# A minibinder against a DUF3090 family protein from a Chloroflexota bacterium

Target sequence: MPLSMSASDRDLGSVDDIDVEAIGEPGHRTFRLLLETGTITAALWIEKEQLEHLATIIEQQVARVNRDRPSGPHPSLTLATRFPSSPSIELKVGRLGVGFDIELRKFVLTADSIEPDEPGLSCTATQLQAEALSTKIVSVAAAGRPRCPLCGAPMGANHVCPASNGHVHV

Starting binder, 81 residues: RRLDDRILFTELEIDENGKLKVNFVMARGFESPNEQKEFIREGVETMTSEEFREFLKEKYKDEEIVIDFLMDAYEFKKENQ

Predicted complex (target, then binder):
């Protein structure tokens, strides 16, 4: 582990809620992960490339853990709509960690601060929370992508254009 | 490290040039992240993907999630040589 202010990070345990949002103008957006457990709220400022790769890791791990389980519905994330302006913890992330606990079958998130001497943070999230997060990351990242000239929707990994080549073979 | 042997972990960091650095970390069978990196590097340099997966099956047997994680590290290194 990188050096921190203390011998250990702040362990939030299992989060009650998790979310993601982009803040700012198109082309100049910044991104943060949002965590809530009990009365503690945490905002983790991260780079777009970290966020996108996080979504990829979550989706790959879920597919491997639950082979043959179809993707089911998961709740929409709503923490961003009620997140306080002065969270309990606010951290600019240098190193973002994501893991999977094989025995608990939960995702583990860690964040090491870019600031020396600031303690990091760790938490766990359920598979459903992580799935919802990865889905929203894709949506949030796509908001800055060019729009399809035929249908007007943002062009991203999940874009299927109904106007030009939406016919698929069976 | 704070992680138990049962946790498969990936670290994501942006360097000064804006490049994403990805580290695959697993405590099981390795004493350090550098030992794991060397293990993967040697696999990429000396084995095909099929050979490396068979090698991992001998070491980890039926732990398919662990084998898949290490294959992810292998493929990532191969693509970024």
């Amino acid at each position: 582990m990188p050096l921190s202010m203390s011998a250990s990070d702040r362990d939030l345990g299992s989060v009650d809620d998790i979310d993601v949002e982009a803040i700012g103008e198109p082309g100049h957006r910044t991104f943060r992960l949002l965590l809530e457990t009990g009365t503690i709220t945490a905002a983790l400022w991260i780079e777009k490339e970290q966020l996108e790769h996080l979504a990829t890791i979550i989706e790959q791990q879920v597919a491997r853990v639950n082979r043959d389980r179809p993707s089911g519905p998961h709740p929409s994330l709503t923490l961003a709509t009620r997140f306080p302006s002065s969270p309990s913890i606010e951290l600019k992330v240098g190193r973002l960690g994501v893991g999977f606990d094989i025995e608990l079958r939960k995702f583990v998130l860690t964040a090491d601060s870019i600031e020396p001497d600031e303690p990091g943070l760790s938490c766990t999230a359920t598979q459903l929370q992580a799935e919802a997060l990865s889905t929203k990351i894709v949506s949030v990242a796509a908001a800055g992508r060019p729009r399809c000239p035929l249908c007007g929707a943002p062009m991203g990994a999940n874009h299927v254009c109904p106007a030009s080549n939406g016919h698929v073979h069976v | 490290r704070r992680l138990d042997d049962r946790i498969l972990f990936t670290e994501l960091e942006i360097d000064e040039n804006g490049k994403l650095k990805v580290n695959f970390v697993m405590a099981r069978g390795f004493e350090s992240p550098n030992e794991q990196k060397e293990f993967i590097r040697e696999g990429v340099e000396t084995m095909t993907s099929e050979e490396f997966r068979e090698f991992l099956k001998e070491k980890y047997k039926d732990e398919e999630i662990v084998i898949d994680f290490l294959m992810d590290a292998y493929e990532f290194k191969k693509e970024n040589q």

The site combined an exposed strand of the target, G94 to D101, with the loop after it and a neighbouring helix running from E49 to V65. The binder's first strand paired with the target's strand, with binder L8, T10 and L12 making backbone hydrogen bonds to target F100, V98 and L96. At one end, binder R6 met the acidic target residues D101 and E103. The binder's second strand lay against target Q50 and H53, and its fourth helix faced target R64, V65 and R67.

All structures and binding outcomes here were predicted by computer, and none was measured. Each mutant was built on the working design, the best so far, and compared with it.

## The paired strands and their flanks

The first mutant combined the binder swaps L12Y and L20H, and was far less likely to bind, by the model. L12 had nestled among target Q50, H53, L54, I57 and L96. Tyrosine kept the backbone pairing with L96 but packed only against H53, while H20 left Q50 and H53 for E49, and the binder shifted. The larger ring may have fitted poorly between the target's helix and strand, though either swap could have caused the loss.

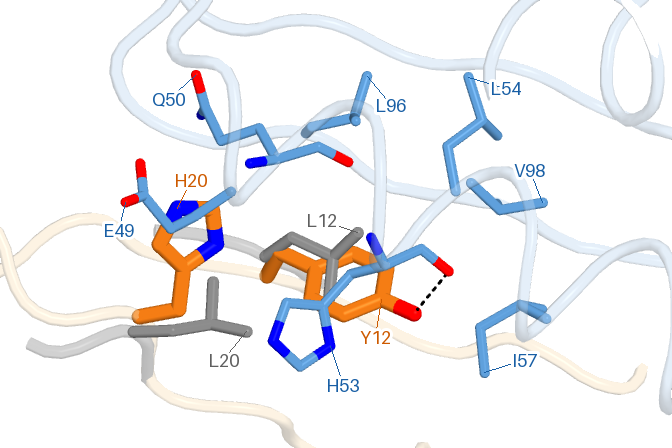
Binder swaps L12Y and L20H near target E49, Q50, H53, L54, I57 and L96, with old side chains gray, new ones orange and target residues blue. These views use one predicted model apiece and draw its polar contacts as dashes; the discussion ignores those that don't recur across predictions.

The binder swap I7L left predicted affinity about the same. Isoleucine had rested on target D101, and leucine also reached G99, F100 and V108. The wider contact brought no evident benefit, so I7 stayed.

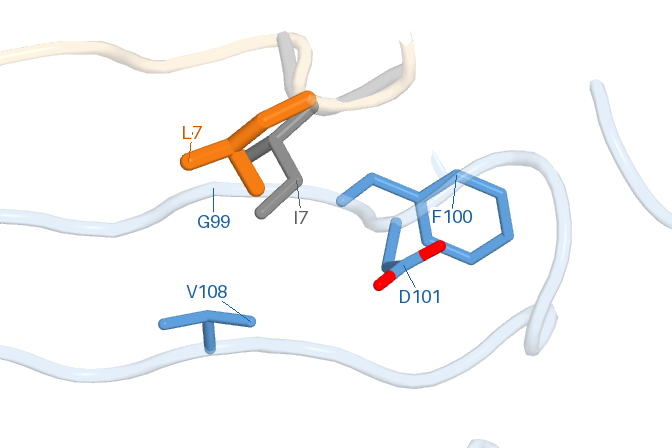
Binder I7L beside target G99, F100, D101 and V108.

Together, R6K and E13Q produced a large predicted loss. Binder R6 had formed salt bridges with target D101 and E103, and binder E13 another with target R95. Lysine keeps the charge but lacks arginine's broad hydrogen-bonding head, and glutamine is neutral, so both ends of the pairing may have suffered. The mutant could not be placed reliably on the target, leaving this explanation tentative.

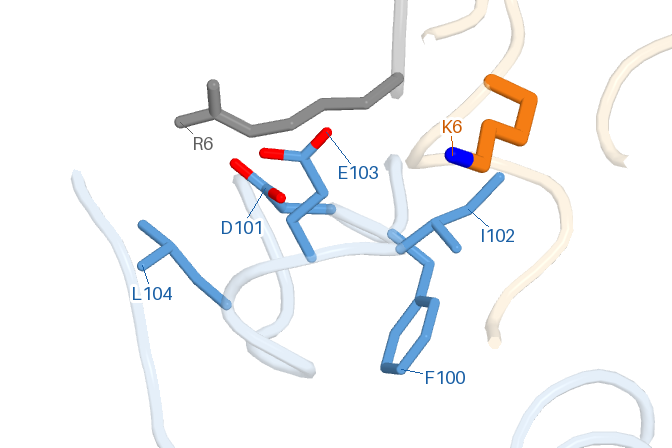
Binder R6K, laid onto the earlier design's pose, near target D101, I102 and E103.

With L8F, the binder was about as likely to bind as before, by the model. L8 had paired with the backbone of target F100 and packed against I102, whereas phenylalanine only grazed G99 and F100. New contacts from binder F9 to target V108 and binder I65 to target I102 may have compensated. The swap was not kept.

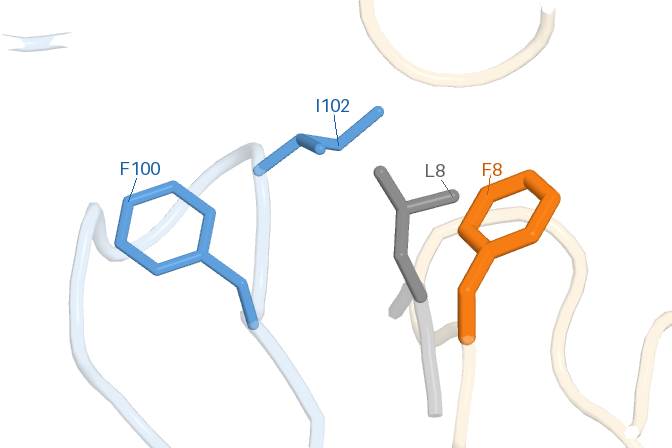
Binder L8F with target F100 and I102.

The T10K mutant was expected to be a stronger binder and became the working design. Like threonine, binder K10 packed against target I57 and paired with the backbone of V98, but it also brought a positive charge near target R64, which would ordinarily be unfavorable. Elsewhere, binder R6 and I65 gained packing on target I102, and the salt bridge from binder E64 to target R67 disappeared. Lysine's long hydrocarbon stem may have suited I57, but the contacts offered no clear explanation.

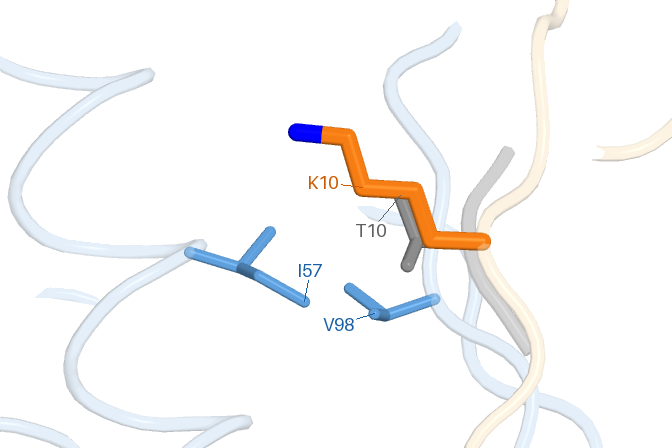
Binder T10K beside target I57 and V98.

## Around the target's helix and acidic loop

I65L, in the binder's fourth helix, brought a predicted gain and was carried forward. Isoleucine had been touching target I102, while leucine lay against target R64, V65 and F100. Binder E64 also recovered its salt bridge with target R67. Leucine branches farther from the backbone, which probably let it settle between the target's helix and strand.

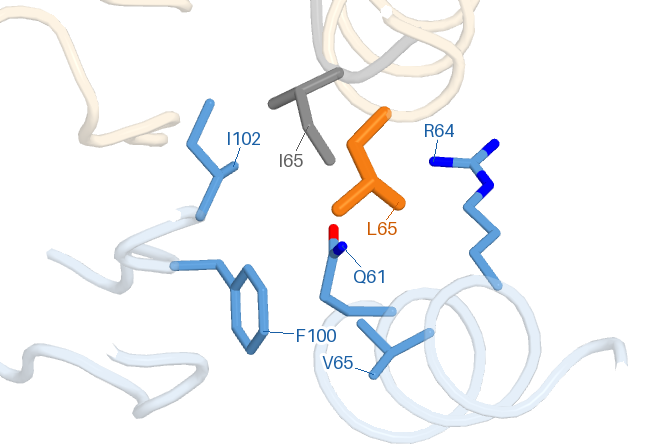
Binder I65L among target Q61, R64, V65, F100 and I102.

Predicted affinity was lower with L20N. Binder L20 had covered both Q50 and H53 of the target, and asparagine touched only H53. A small polar amide was presumably a poorer cover for this face of the helix, consistent with the earlier mutant carrying polar histidine here.

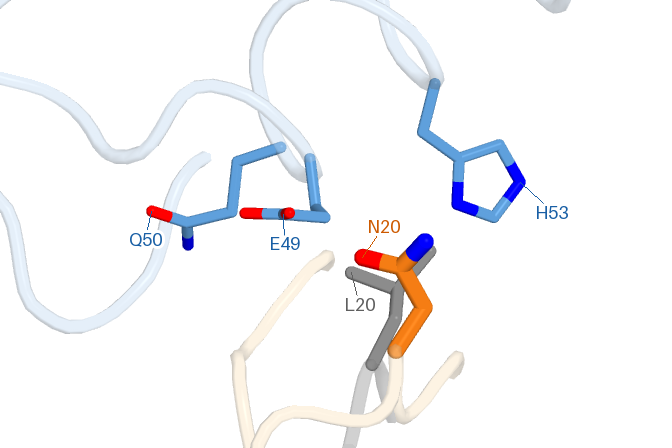
Binder L20N facing target E49, Q50 and H53.

The R6L mutant was inferior by the score. Binder L6 preserved the backbone hydrogen bond to target I102, but gave up arginine's packing on D101 and E103 and its salt bridge to D101. Leucine has no charge to offer these acids, which likely mattered. Binder R1, which in the working design formed salt bridges with target D9 and D112 and packed on T110, lost those contacts too.

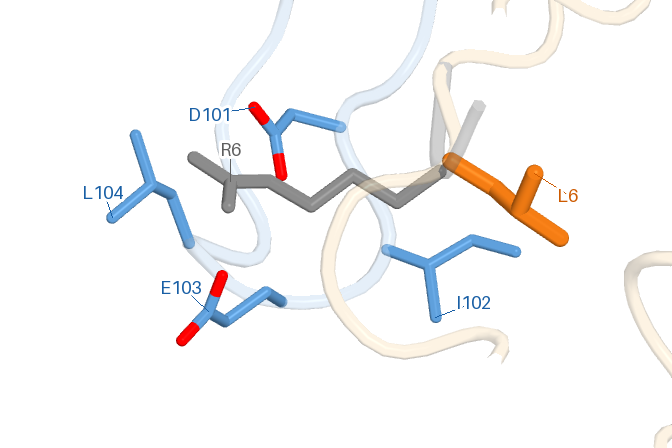
Binder R6L next to target D101, I102, E103 and L104.

## The strand edge and the charged rim

Combining L8T with E11Q made the binder far less likely to bind, by the model. Binder T8 merely brushed target V98, G99 and F100, without leucine's backbone bond or its packing on I102. Binder Q11 still lay against target R95, though now uncharged, and binder R1 again lost its contacts. Since L8F had given up the same leucine contacts at no apparent net cost, their loss alone was an incomplete explanation, and the two swaps could not be separated.

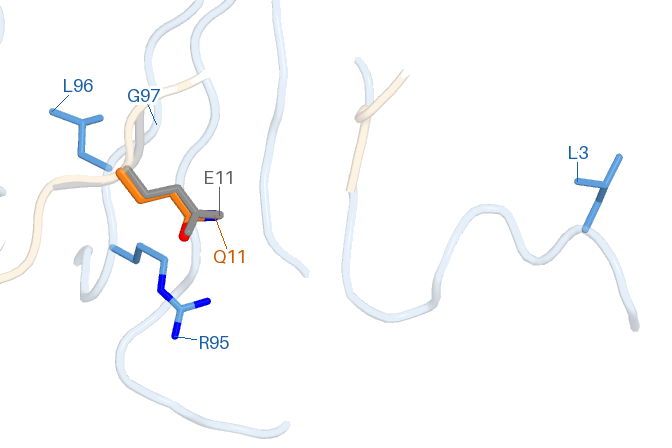
Binder E11Q near target L3, R95, L96 and G97.

A large predicted loss followed the single swap D68K. Binder D68 had packed against target R64 and formed salt bridges with both R64 and R67. No dependable pose emerged for the mutant, but a positive charge facing two arginines would plausibly turn attraction into repulsion.

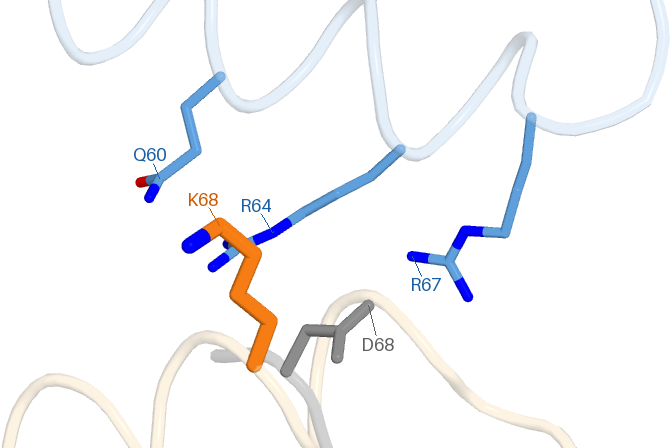
Binder D68K, laid onto the earlier design's pose, with target Q60, R64 and R67.

The mutant carrying R1L and L12R was expected to be a much weaker binder. Its placement on the target was uncertain, so only the old contacts offered clues. Leucine at binder position 1 could not form salt bridges with target D9 and D112, and arginine at position 12 would bring a charge into the greasy patch around target L54, I57 and L96. Either or both could have been responsible.

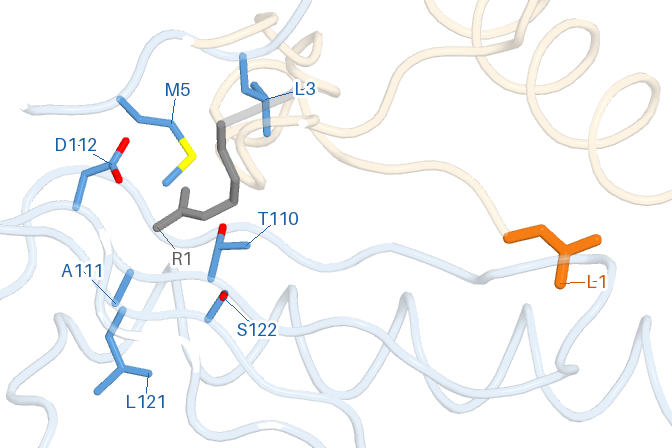
Binder R1L, laid onto the earlier design's pose, near target M5, T110 and D112.

## The binder's loop near target I102

R28I lowered predicted affinity. Binder R28 had made only glancing contact with target I102, and isoleucine found no lasting partner. Farther away, binder R1 lost its contacts with target D9 and T110, and binder R6 its packing on D101, suggesting an indirect effect.

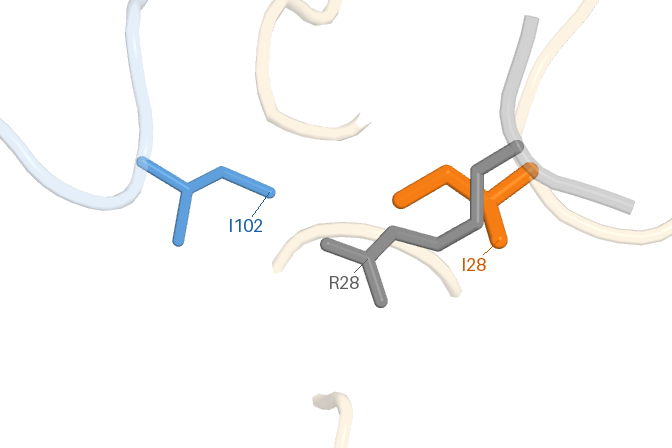
Binder R28I with target I102.

R28L, at the same position, was also inferior by the score. Leucine made no consistent contact either, and binder R1 parted from target D9, T110 and D112. Both swaps removed a positive charge near the target's acidic loop, which may have mattered, but local contacts explained neither result.

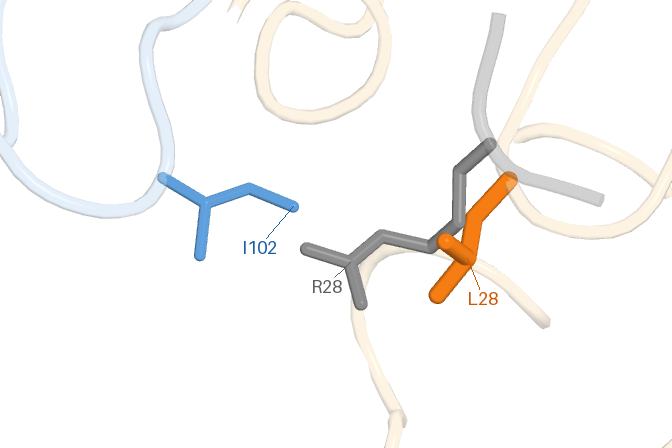
Binder R28L with target I102.

## The faces of the binder's sheet

With E11K, binding was less likely, by the model. Binder K11 still packed against target R95 and added a hydrogen bond to T110, but binder R1 lost its contacts with target D9, T110 and D112. An acid probably suited the neighbourhood of R95 better than lysine did, a reading that also fitted the earlier mutant containing E11Q.

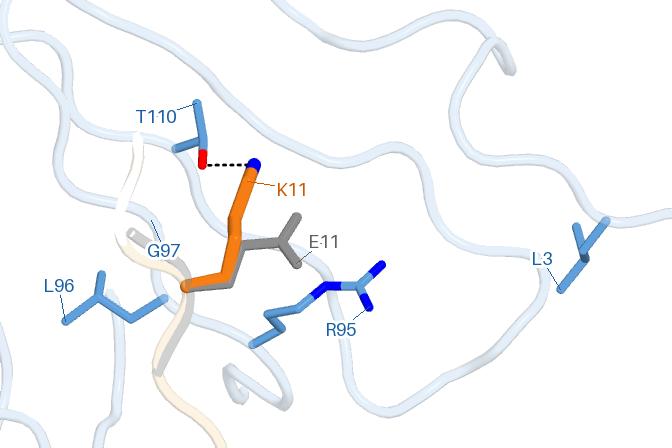
Binder E11K near target R95, G97 and T110.

The paired swaps F9M and F76W raised predicted affinity, and both entered the working design. Binder M9 kept phenylalanine's contacts with target G97, V98 and G99, and touched V108 in place of T110. Binder W76 just reached target H53, where F76 had made no regular contact. Packing on target Q50 also passed from binder L20 to L12. Flexible methionine may have suited the flat, glycine-rich surface, and tryptophan may have extended the interface, but neither was tried alone.

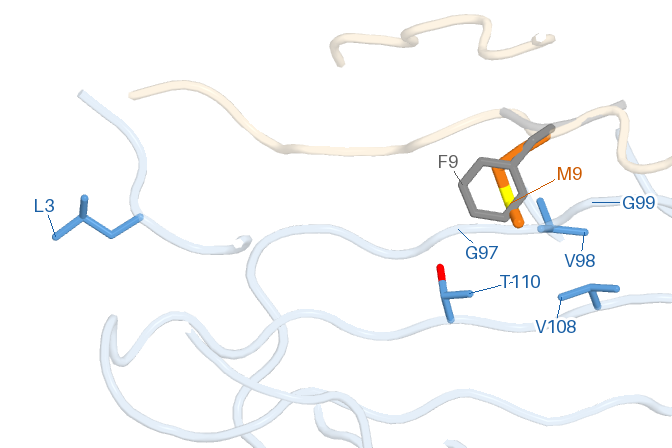
Binder F9M over target G97, V98, G99, V108 and T110.

F24P gave a predicted loss and was dropped. Neither side chain at binder position 24 made sustained contact with the target, and binder L20 actually regained its packing on target Q50. Proline lacks a backbone NH and restricts the chain, so it may have disturbed the binder's second strand.

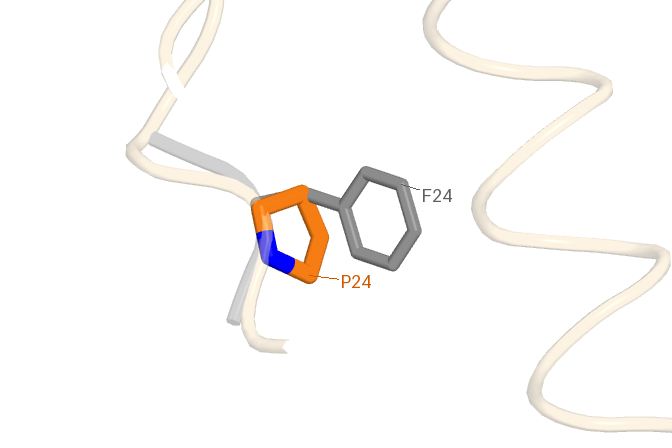
Binder F24P, with no target residue close enough to be drawn.

## The resulting complex

The best design carried F9M, T10K, I65L and F76W. It was expected to be a much stronger binder than the starting design, and its interface was modelled with confidence.

Final binder: RRLDDRILMKELEIDENGKLKVNFVMARGFESPNEQKEFIREGVETMTSEEFREFLKEKYKDEELVIDFLMDAYEWKKENQ

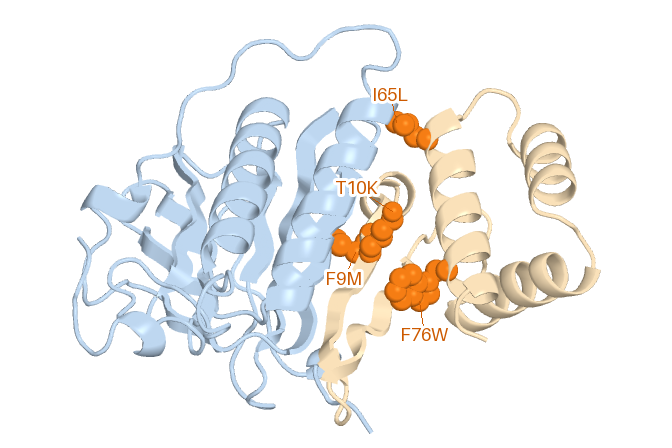
The whole final complex, with the target pale blue, the binder pale orange and side chains that differ from the start as orange spheres.

## What the target wanted

The predictions favored an unbroken strand pairing through binder positions 8, 10 and 12, backed by nonpolar packing. Leucine suited position 65, against target V65 and F100, and position 20, against target H53. L12, beside target I57 and L96, appeared worth keeping, although it was only replaced in double mutants. Lysine was preferred to threonine at 10, and M9 and W76 were favored as a pair. Position 7 tolerated leucine, and position 8 phenylalanine.

Around this core, the predictions favored complementary charges: binder R6 at target D101 and E103, binder E11 beside target R95, and above all binder D68 facing target R64 and R67, flanked by the binder acids E64 and D72. They argued against lysine at 11 or 68, leucine at 6, polar residues at 20, aliphatic replacements for R28, and proline at 24 in the binder's supporting strand.